Designing a minibinder against an Enterobacteriaceae fimbrial protein

Target, a fimbrial protein from Enterobacteriaceae: MKALVFFLMSTLSLAAMAYDGTVNITGSIYASSCDVDSNSQTKNIRIGDFAANSFSSVGDVQGNALLSITLNNCTAEIAGGAITFSGDADTDNTTLLALSDTSGGGNMASGVGVEVLDKDGGQIPLNSQSKPFALSEGDNTLTFYLRYMATKIPVTAGNASSVMYFDLSYQ

Starting binder: GVVLKPKYNPPPFAMEEKFKYVTEKEMEEKISKILKKVERMVKGYEKQGYKVDVTIEITNKPN

Folding the sequences together gives this model.
């Protein structure tokens, strides 16, 4: 009598477990690649005092006040930037910054707005991004000019104040 | 005079990538491809002078 031990080899297919994976990517993209110098955080720019009758026609200009913005610690990857000056636009010429009574004293001039110029004398329209400008690693100084421009004749005499904001976009 | 003030508002972003896998090697390959895609995006923005903050969360569940 031979006892035959038979090993039953059953190939059980084990069910493979499938997995669902999810990668969530969140974050922020910052436009700032330079620090705005502390002396450029808030500025008061005086354009000057001009007689109302020095404006004879719509489009006549007076003044040429320097506005400089200093940027520090620009990174080595910086290639360039652009700037947007924003604020309340003049109702007769929307490229110009409207005057506003910042002191609350009244007696505001009328018939003029404030024009922003780039360093080459080209207009930067209000609430529109400027043409690109070059930036280098380290410190950069951006140069602009402000002037009055007649939007309605006659210009009436009074206080000529306003508020304007800037925003930098880096390339 | 004109008072000039700065204006600051950085934009946020979010994206989600889903994948399926059976083996650990397959998981590693698929995650690696997604991370390379994110790395290329970040490098693209950094070359333009942007700063990018990223948080990556990976979740795996049996289906």
């Amino acid at each position: 009598m031979k006892a035959l031990v038979f090993f039953l080899m059953s190939t059980l297919s084990l069910a493979a477990m499938a997995y669902d994976g999810t990668v969530n990517i969140t974050g922020s993209i910052y436009a700032s690649s330079c620090d705005v110098d502390s002396n450029s955080q808030t500025k008061n720019i005086r354009i000057g005092d001009f007689a109302a009758n020095s404006f004879s026609s719509v489009g006549d200009v007076q003044g040429n006040a320097l506005l400089s913005i200093t940027l520090n610690n620009c990174t080595a990857e910086i290639a360039g930037g652009a700037i947007t000056f924003s604020g309340d636009a003049d109702t007769d010429n929307t490229t110009l910054l409207a005057l506003s009574d910042t002191s609350g004293g009244g007696n505001m001039a009328s018939g003029v707005g404030v024009e922003v110029l780039d360093k080459d004398g080209g207009q930067i329209p209000l609430n529109s991004q400027s043409k690109p400008f070059a930036l280098s690693e380290g410190d950069n100084t951006l140069t602009f000019y402000l002037r009055y421009m007649a939007t309605k004749i006659p210009v009436t005499a009074g206080n000529a104040s306003s508020v304007m904001y800037f925003d930098l976009s880096y390339q | 005079g004109v008072v000039l003030k700065p204006k600051y508002n950085p934009p946020p972003f979010a994206m989600e990538e889903k994948f399926k896998y059976v083996t650990e090697k397959e998981m590693e390959e698929k995650i690696s491809k997604i991370l390379k895609k994110v790395e290329r995006m970040v490098k693209g923005y950094e070359k333009q002078g942007y700063k990018v903050d990223v948080t990556i969360e990976i979740t795996n569940k049996p289906n």

Every structure and binding outcome described here is a computational prediction, not a measurement.

Problem. The starting binder is the first parent. Its loop residue G49 hydrogen bonds through the backbone to target S33, and E57, in its third strand, pairs backbones with target N24. What does G49R/E57Q do?

Solution. Predicted binding is unchanged, and the parent stays. R49 rests against target T75 instead, while binder K20 loses its salt bridge to target D20. Q57 keeps the backbone pairing, which may explain why removing its charge is tolerated.

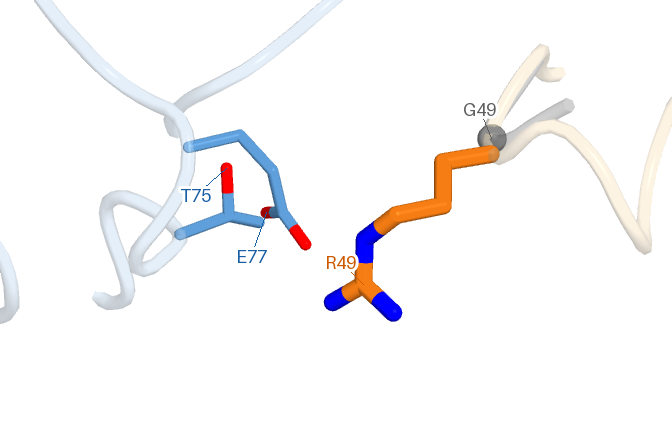
G49R near target T75 and E77, with the old binder overlaid in gray, the new side chain in orange and target residues in blue. Each close-up shows one of several predicted models, with close polar atoms joined by dashes; the text counts only contacts that most of the models share.

Problem. In the binder's first strand, V3 forms backbone hydrogen bonds with target S162 and M164. P62, ending the third strand, touches target M17 and Y19. How does V3I/P62L compare?

Solution. The design ties with the parent in silico and is set aside. I3 keeps the pairing and reaches target T102, while L62 retains only Y19. The small additions and losses may cancel.

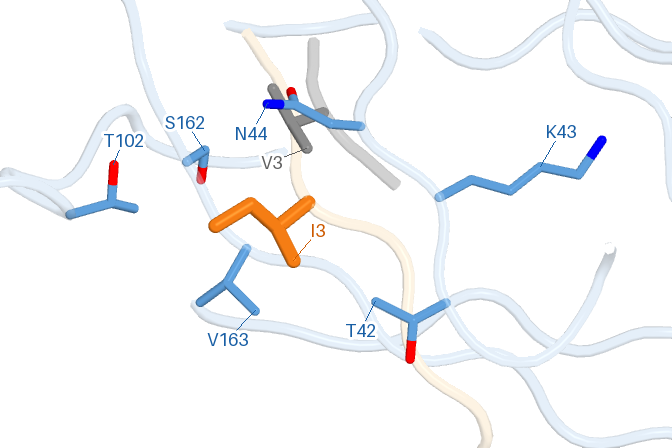
V3I with target T42, K43, N44, T102, S162 and V163.

Problem. The next design, V3T/P6Y, changes the same valine along with first-strand P6, which lies against target Q41 and F166. What follows?

Solution. It outperforms the parent in silico and replaces it. T3 adds a hydrogen bond to target N44. Y6 reaches target V36 and pairs backbones with Q41. Threonine keeps valine's branched shape while offering a hydroxyl, and tyrosine supplies the backbone NH that proline lacks, so either edit could be responsible.

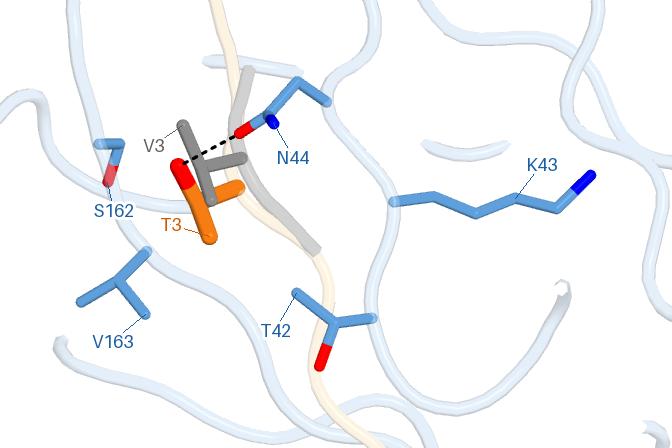
V3T with target T42, K43, N44, S162 and V163.

Problem. F19, in the binder's second strand, covers target G21, T22 and V23. Third-strand V52 touches target I29. What is expected of F19A/V52N?

Solution. This is a predicted loss, and the parent is kept. The design cannot be placed reliably on the target, so its contacts are unknown. Removing an aromatic ring and making a hydrophobic strand position polar could weaken the interface or the binder's own fold.

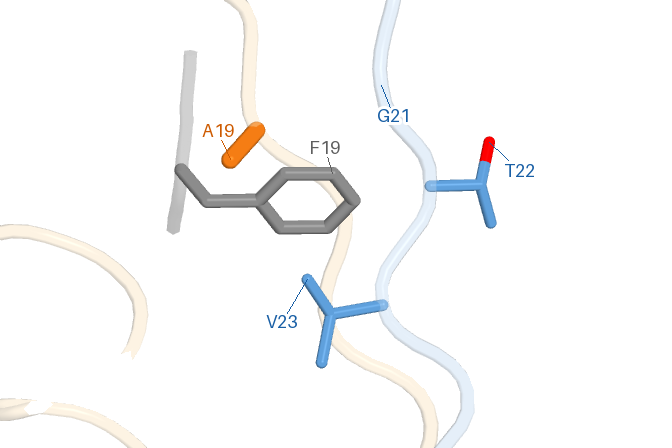
F19A with target G21, T22 and V23.

Problem. Binder loop residue V22 touches target A18, and third-strand Y50 lies across target I29, Y30 and A31. How does V22A/Y50W fare?

Solution. Predicted binding is reduced, so neither edit is kept. A22 only grazes target A15 and M17, while W50 meets the same residues as the tyrosine. Lost contact at position 22 may matter, but the larger ring could also fit less well.

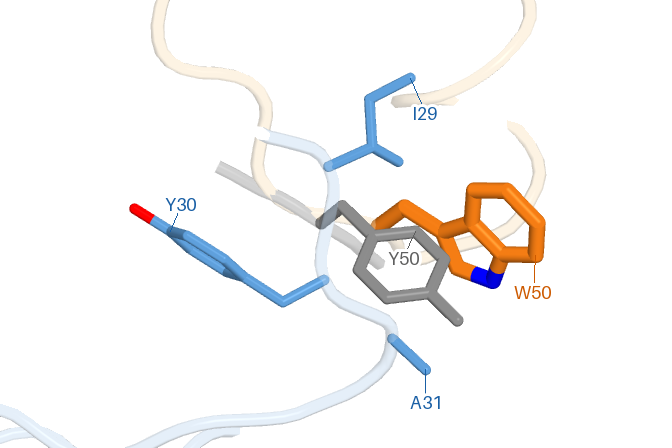
Y50W with target I29, Y30 and A31, the old binder overlaid.

Problem. Binder Y8, in a loop, only brushes target Y30, and third-strand N60 is similarly marginal at target D20 and G21. What does Y8R/N60L do?

Solution. The result is a predicted gain, and this design becomes the parent. R8 has no consistent target contact here, and L60 stays peripheral, so the contacts do not explain the gain. Leucine may suit the strand better than asparagine does.

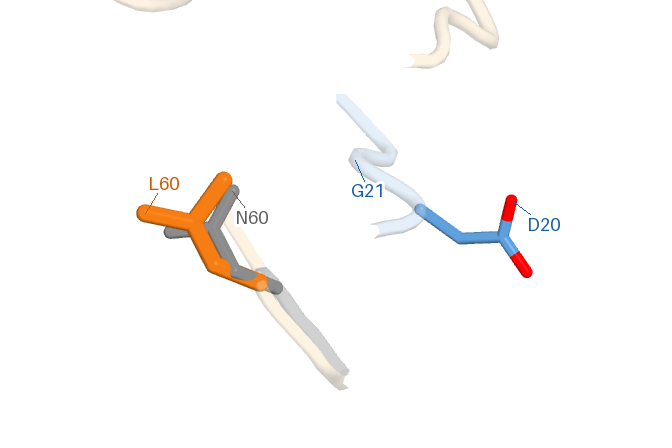
N60L beside target D20 and G21, the old binder overlaid.

Problem. In this parent, G49 has no lasting target contact, while third-strand K51 pairs backbones with target Y30 and leans against it. What happens with G49N/K51A?

Solution. The design underperforms in silico and is dropped. N49 skims target S32, and A51 keeps both contacts with Y30. Farther away, the salt bridge from binder K20 to target D20 disappears, but it also did so in G49R/E57Q without a penalty. The cause remains unclear.

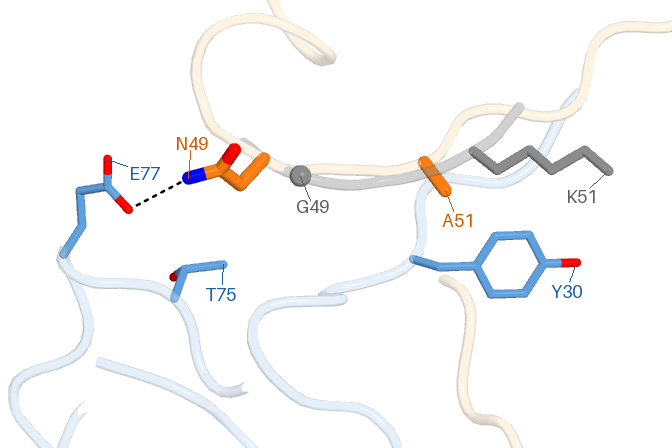
K51A and G49N with target Y30, T75 and E77, the old binder overlaid.

Problem. First-strand V2 pairs backbones with target I45 and sits against target V114 and L146. K51 still meets target Y30. How does V2I/K51E compare?

Solution. There is no predicted change, and the parent stands. I2 additionally reaches target I47, S161 and S162, though binder G1 loses its backbone bond to target A160. E51 keeps its contacts with Y30. Position 2 appears to have room for isoleucine, and position 51 does not seem to need a positive charge.

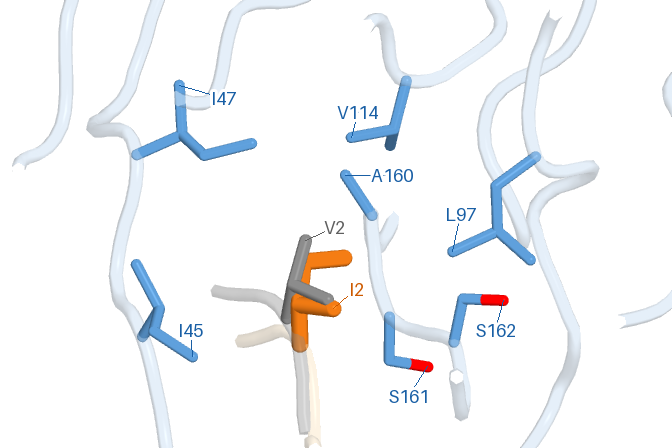
V2I with target I45, I47, L97, V114, A160, S161 and S162.

Problem. Binder G1 pairs backbones with target A160 and S162. L4, in the same strand, pairs with target K43 and nestles among target L67, I69, F85, M164 and F166. What does G1A/L4P do?

Solution. Predicted binding is sharply reduced, and the design is discarded. A1 keeps its bonds. P4 still pairs with K43 and picks up side-chain contact with K43 and I45, but no longer reaches I69 or F85. Proline probably underfills this hydrophobic pocket and strains the strand, although its effect is not isolated.

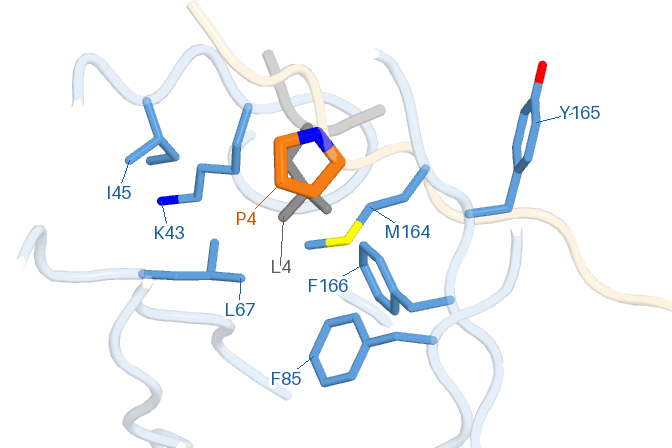
L4P with target K43, I45, L67, F85, M164, Y165 and F166.

Problem. Binder V22 now makes only glancing contact with target M17, A18 and Y19. Third-strand K61 pairs backbones with target D20. What is the effect of V22T/K61H?

Solution. This design underperforms the parent in silico and is not kept. T22 settles against M17, and H61 adds contact with D20, while binder K7 loses target Y165. Giving up lysine's charge near an aspartate could hurt. Alternatively, position 22 may prefer valine, since both designs replacing it fall behind.

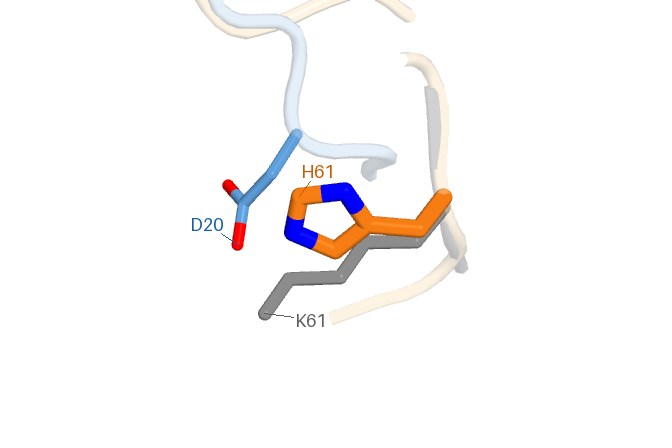
K61H beside target D20, the old binder overlaid.

Problem. L4 occupies its hydrophobic pocket, while binder V52 only lightly meets target S28 and I29 in this parent. How does L4N/V52A fare?

Solution. A large predicted loss leaves the parent in place. N4 keeps its backbone pairing but loses target I69 and F85, as proline did, and A52 remains marginal. Burying a polar amide among hydrophobic side chains is likely costly. Both designs replacing L4 drop steeply, which points to that pocket, though shrinking V52 may contribute.

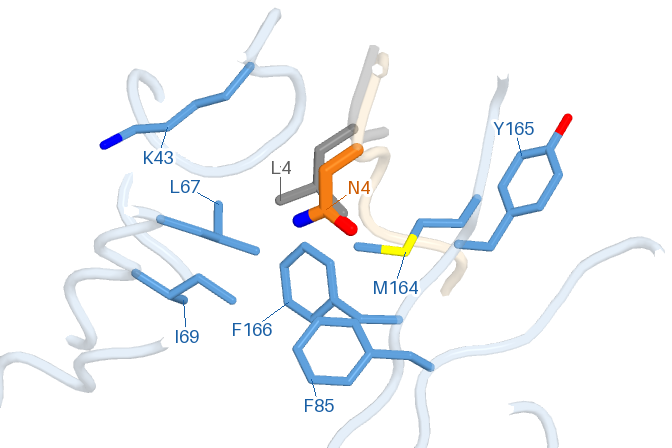
L4N with target K43, L67, I69, F85, M164, Y165 and F166.

Problem. Binder Y50 currently touches target I29. The terminal N63 lies against target A18 and D20, pairing backbones with the former and hydrogen bonding to the latter. What does Y50W/N63H do?

Solution. It underperforms by a wide margin in silico and is rejected. W50 extends to target Y30 and A31, and H63 keeps its bonds while adding target Y19, so the contacts do not account for the loss. Both designs containing W50 fall behind, casting suspicion on tryptophan without isolating it.

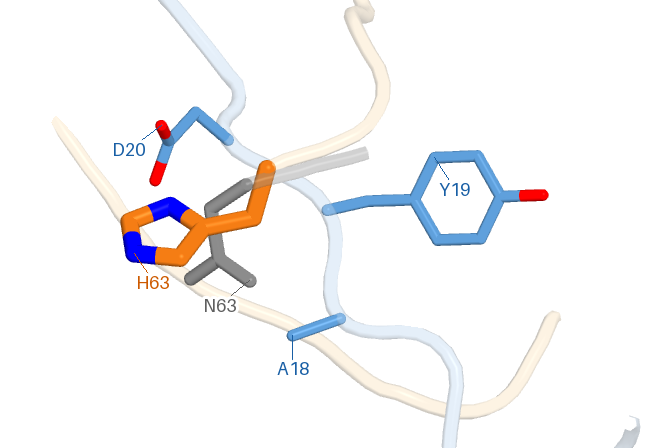
N63H with target A18, Y19 and D20, the old binder overlaid.

Problem. P11, at the start of the binder's second strand, is only just in reach of target I29 in this parent. E57 pairs backbones with target N24. What follows from P11I/E57D?

Solution. Predicted binding is improved, and both edits carry forward. I11 forms a backbone hydrogen bond with I29, and D57 keeps the N24 pairing, although binder K51 loses side-chain contact with target Y30. Isoleucine favors strands and plausibly steadies this end of the pairing, but D57 may share the credit.

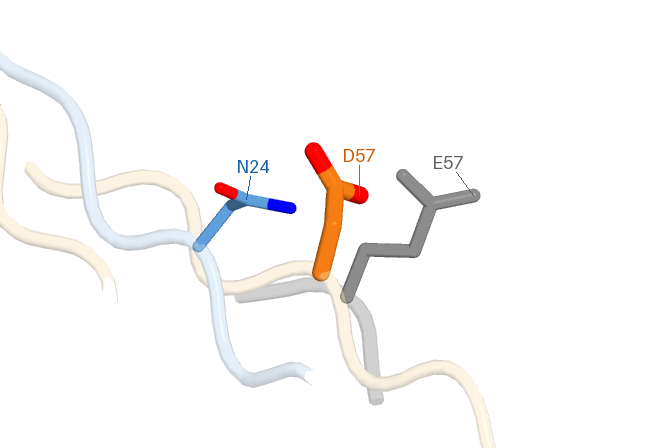
E57D beside target N24, the old binder overlaid.

Problem. Binder G1 pairs with target A160 and S162, and third-strand I58 rests on target V23. How does G1D/I58Y compare?

Solution. The outcome is a predicted loss, so the parent remains. D1 keeps its backbone bonds and gains a salt bridge to target R46, while Y58 still meets V23. The contacts show no obvious defect. Tyrosine may be too bulky here, or the first position may favor glycine.

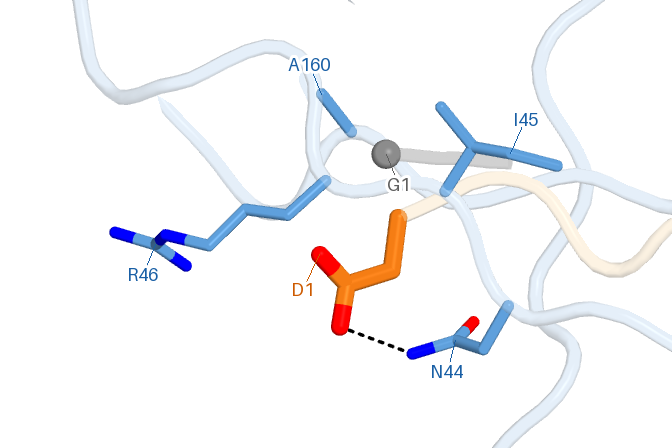
G1D with target N44, I45, R46 and A160.

Problem. Binder F19 now lies against target D20 and G21, pairing backbones with G21. L35, in the binder's helix, has no regular target contact. What does F19Y/L35M do?

Solution. Predicted binding holds level, and the edits are not adopted. Y19 keeps the backbone bond but loses the ring's contacts, and M35 stays off the interface. New contacts, including binder M27 with target G21 and binder I34 with target I25, may compensate.

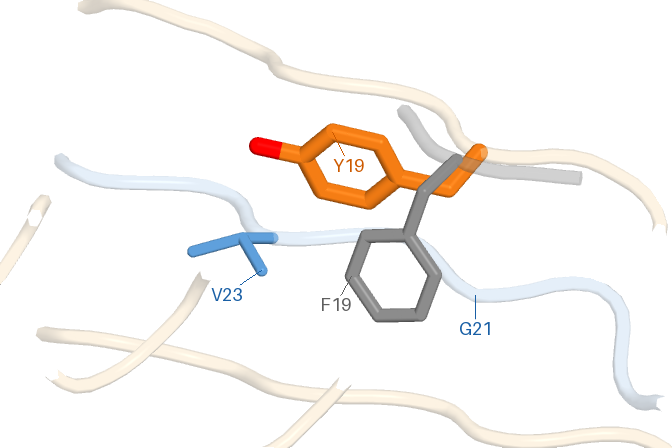
F19Y with target G21 and V23, the old binder overlaid.

Problem. Second-strand E16 touches target T22, and third-strand T55 pairs backbones with target T26. What is expected of E16V/T55D?

Solution. This design outperforms the parent in silico and takes its place. V16 only skirts target T22, V23 and N24, and D55 keeps the same pairing. No new contact explains the gain, though valine's preference for strands might help hold the binder in shape.

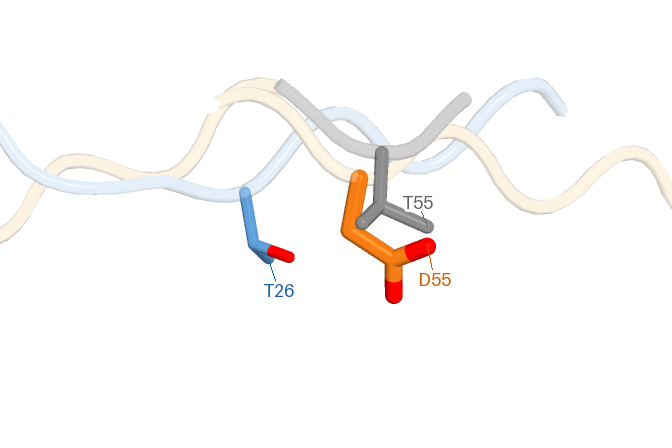
T55D beside target T26.

Problem. Binder loop residue P10 sits against target S28 and Y30, while K51 meets target Y30 through the backbone alone. How does P10G/K51S fare?

Solution. Predicted binding is essentially unchanged, and the parent is retained. G10 has only faint contact with target I29 and Y30, and binder N9 loses side-chain contact with target D167. S51 preserves the backbone pairing, which seems to matter more here than the side chain.

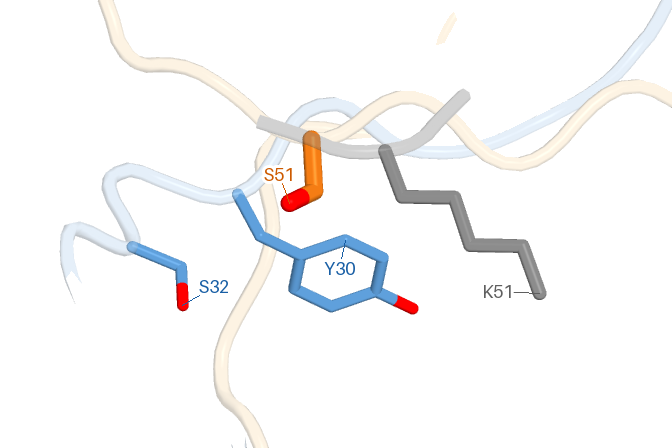
K51S with target Y30 and S32.

The best design overall carries V3T/P6Y/Y8R/P11I/E16V/T55D/E57D/N60L. It far outperforms the starting binder in silico, and its interface is predicted with confidence.

Final binder: GVTLKYKRNPIPFAMVEKFKYVTEKEMEEKISKILKKVERMVKGYEKQGYKVDVDIDITLKPN

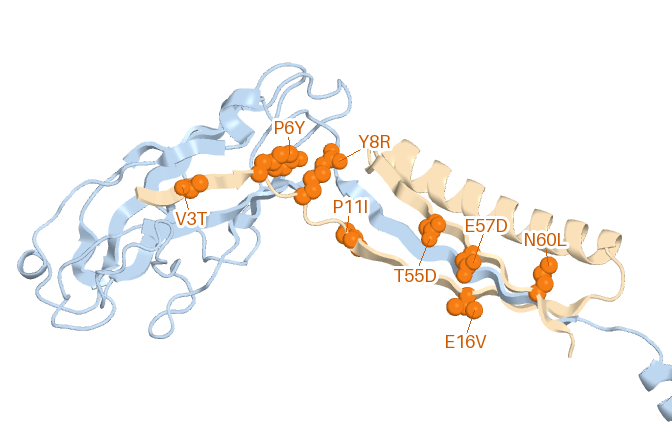
The final complex, with the target in pale blue, the binder in pale orange and side chains that differ from the start as orange spheres.

The predictions favor a binder that pairs its strands with the target's. The first strand runs between target Q41 to I45 and target S162 to F166. It is best served by leucine at position 4 for the hydrophobic pocket, with valine or isoleucine at position 2. Threonine at 3 and tyrosine at 6, introduced together, add hydrogen bonds to target N44 and Q41.

The second and third strands flank target A18 to Y30. Binder F13, M15, F19, Y50, I56 and I58 provide hydrophobic contact there, helped by helix residues I34, V38 and Y45, though most of these are never varied. Isoleucine at 11 and valine at 16 accompany predicted gains. Positions 51, 55 and 57 pair through the backbone and accept polar or acidic side chains.

The predictions most strongly disfavor proline or asparagine at position 4. More tentatively, since edits come in pairs, they disfavor tryptophan at 50, tyrosine at 58, alanine at 19, and replacing G1, V22 or V52. Extra contacts alone, even a new salt bridge, do not guarantee a predicted gain.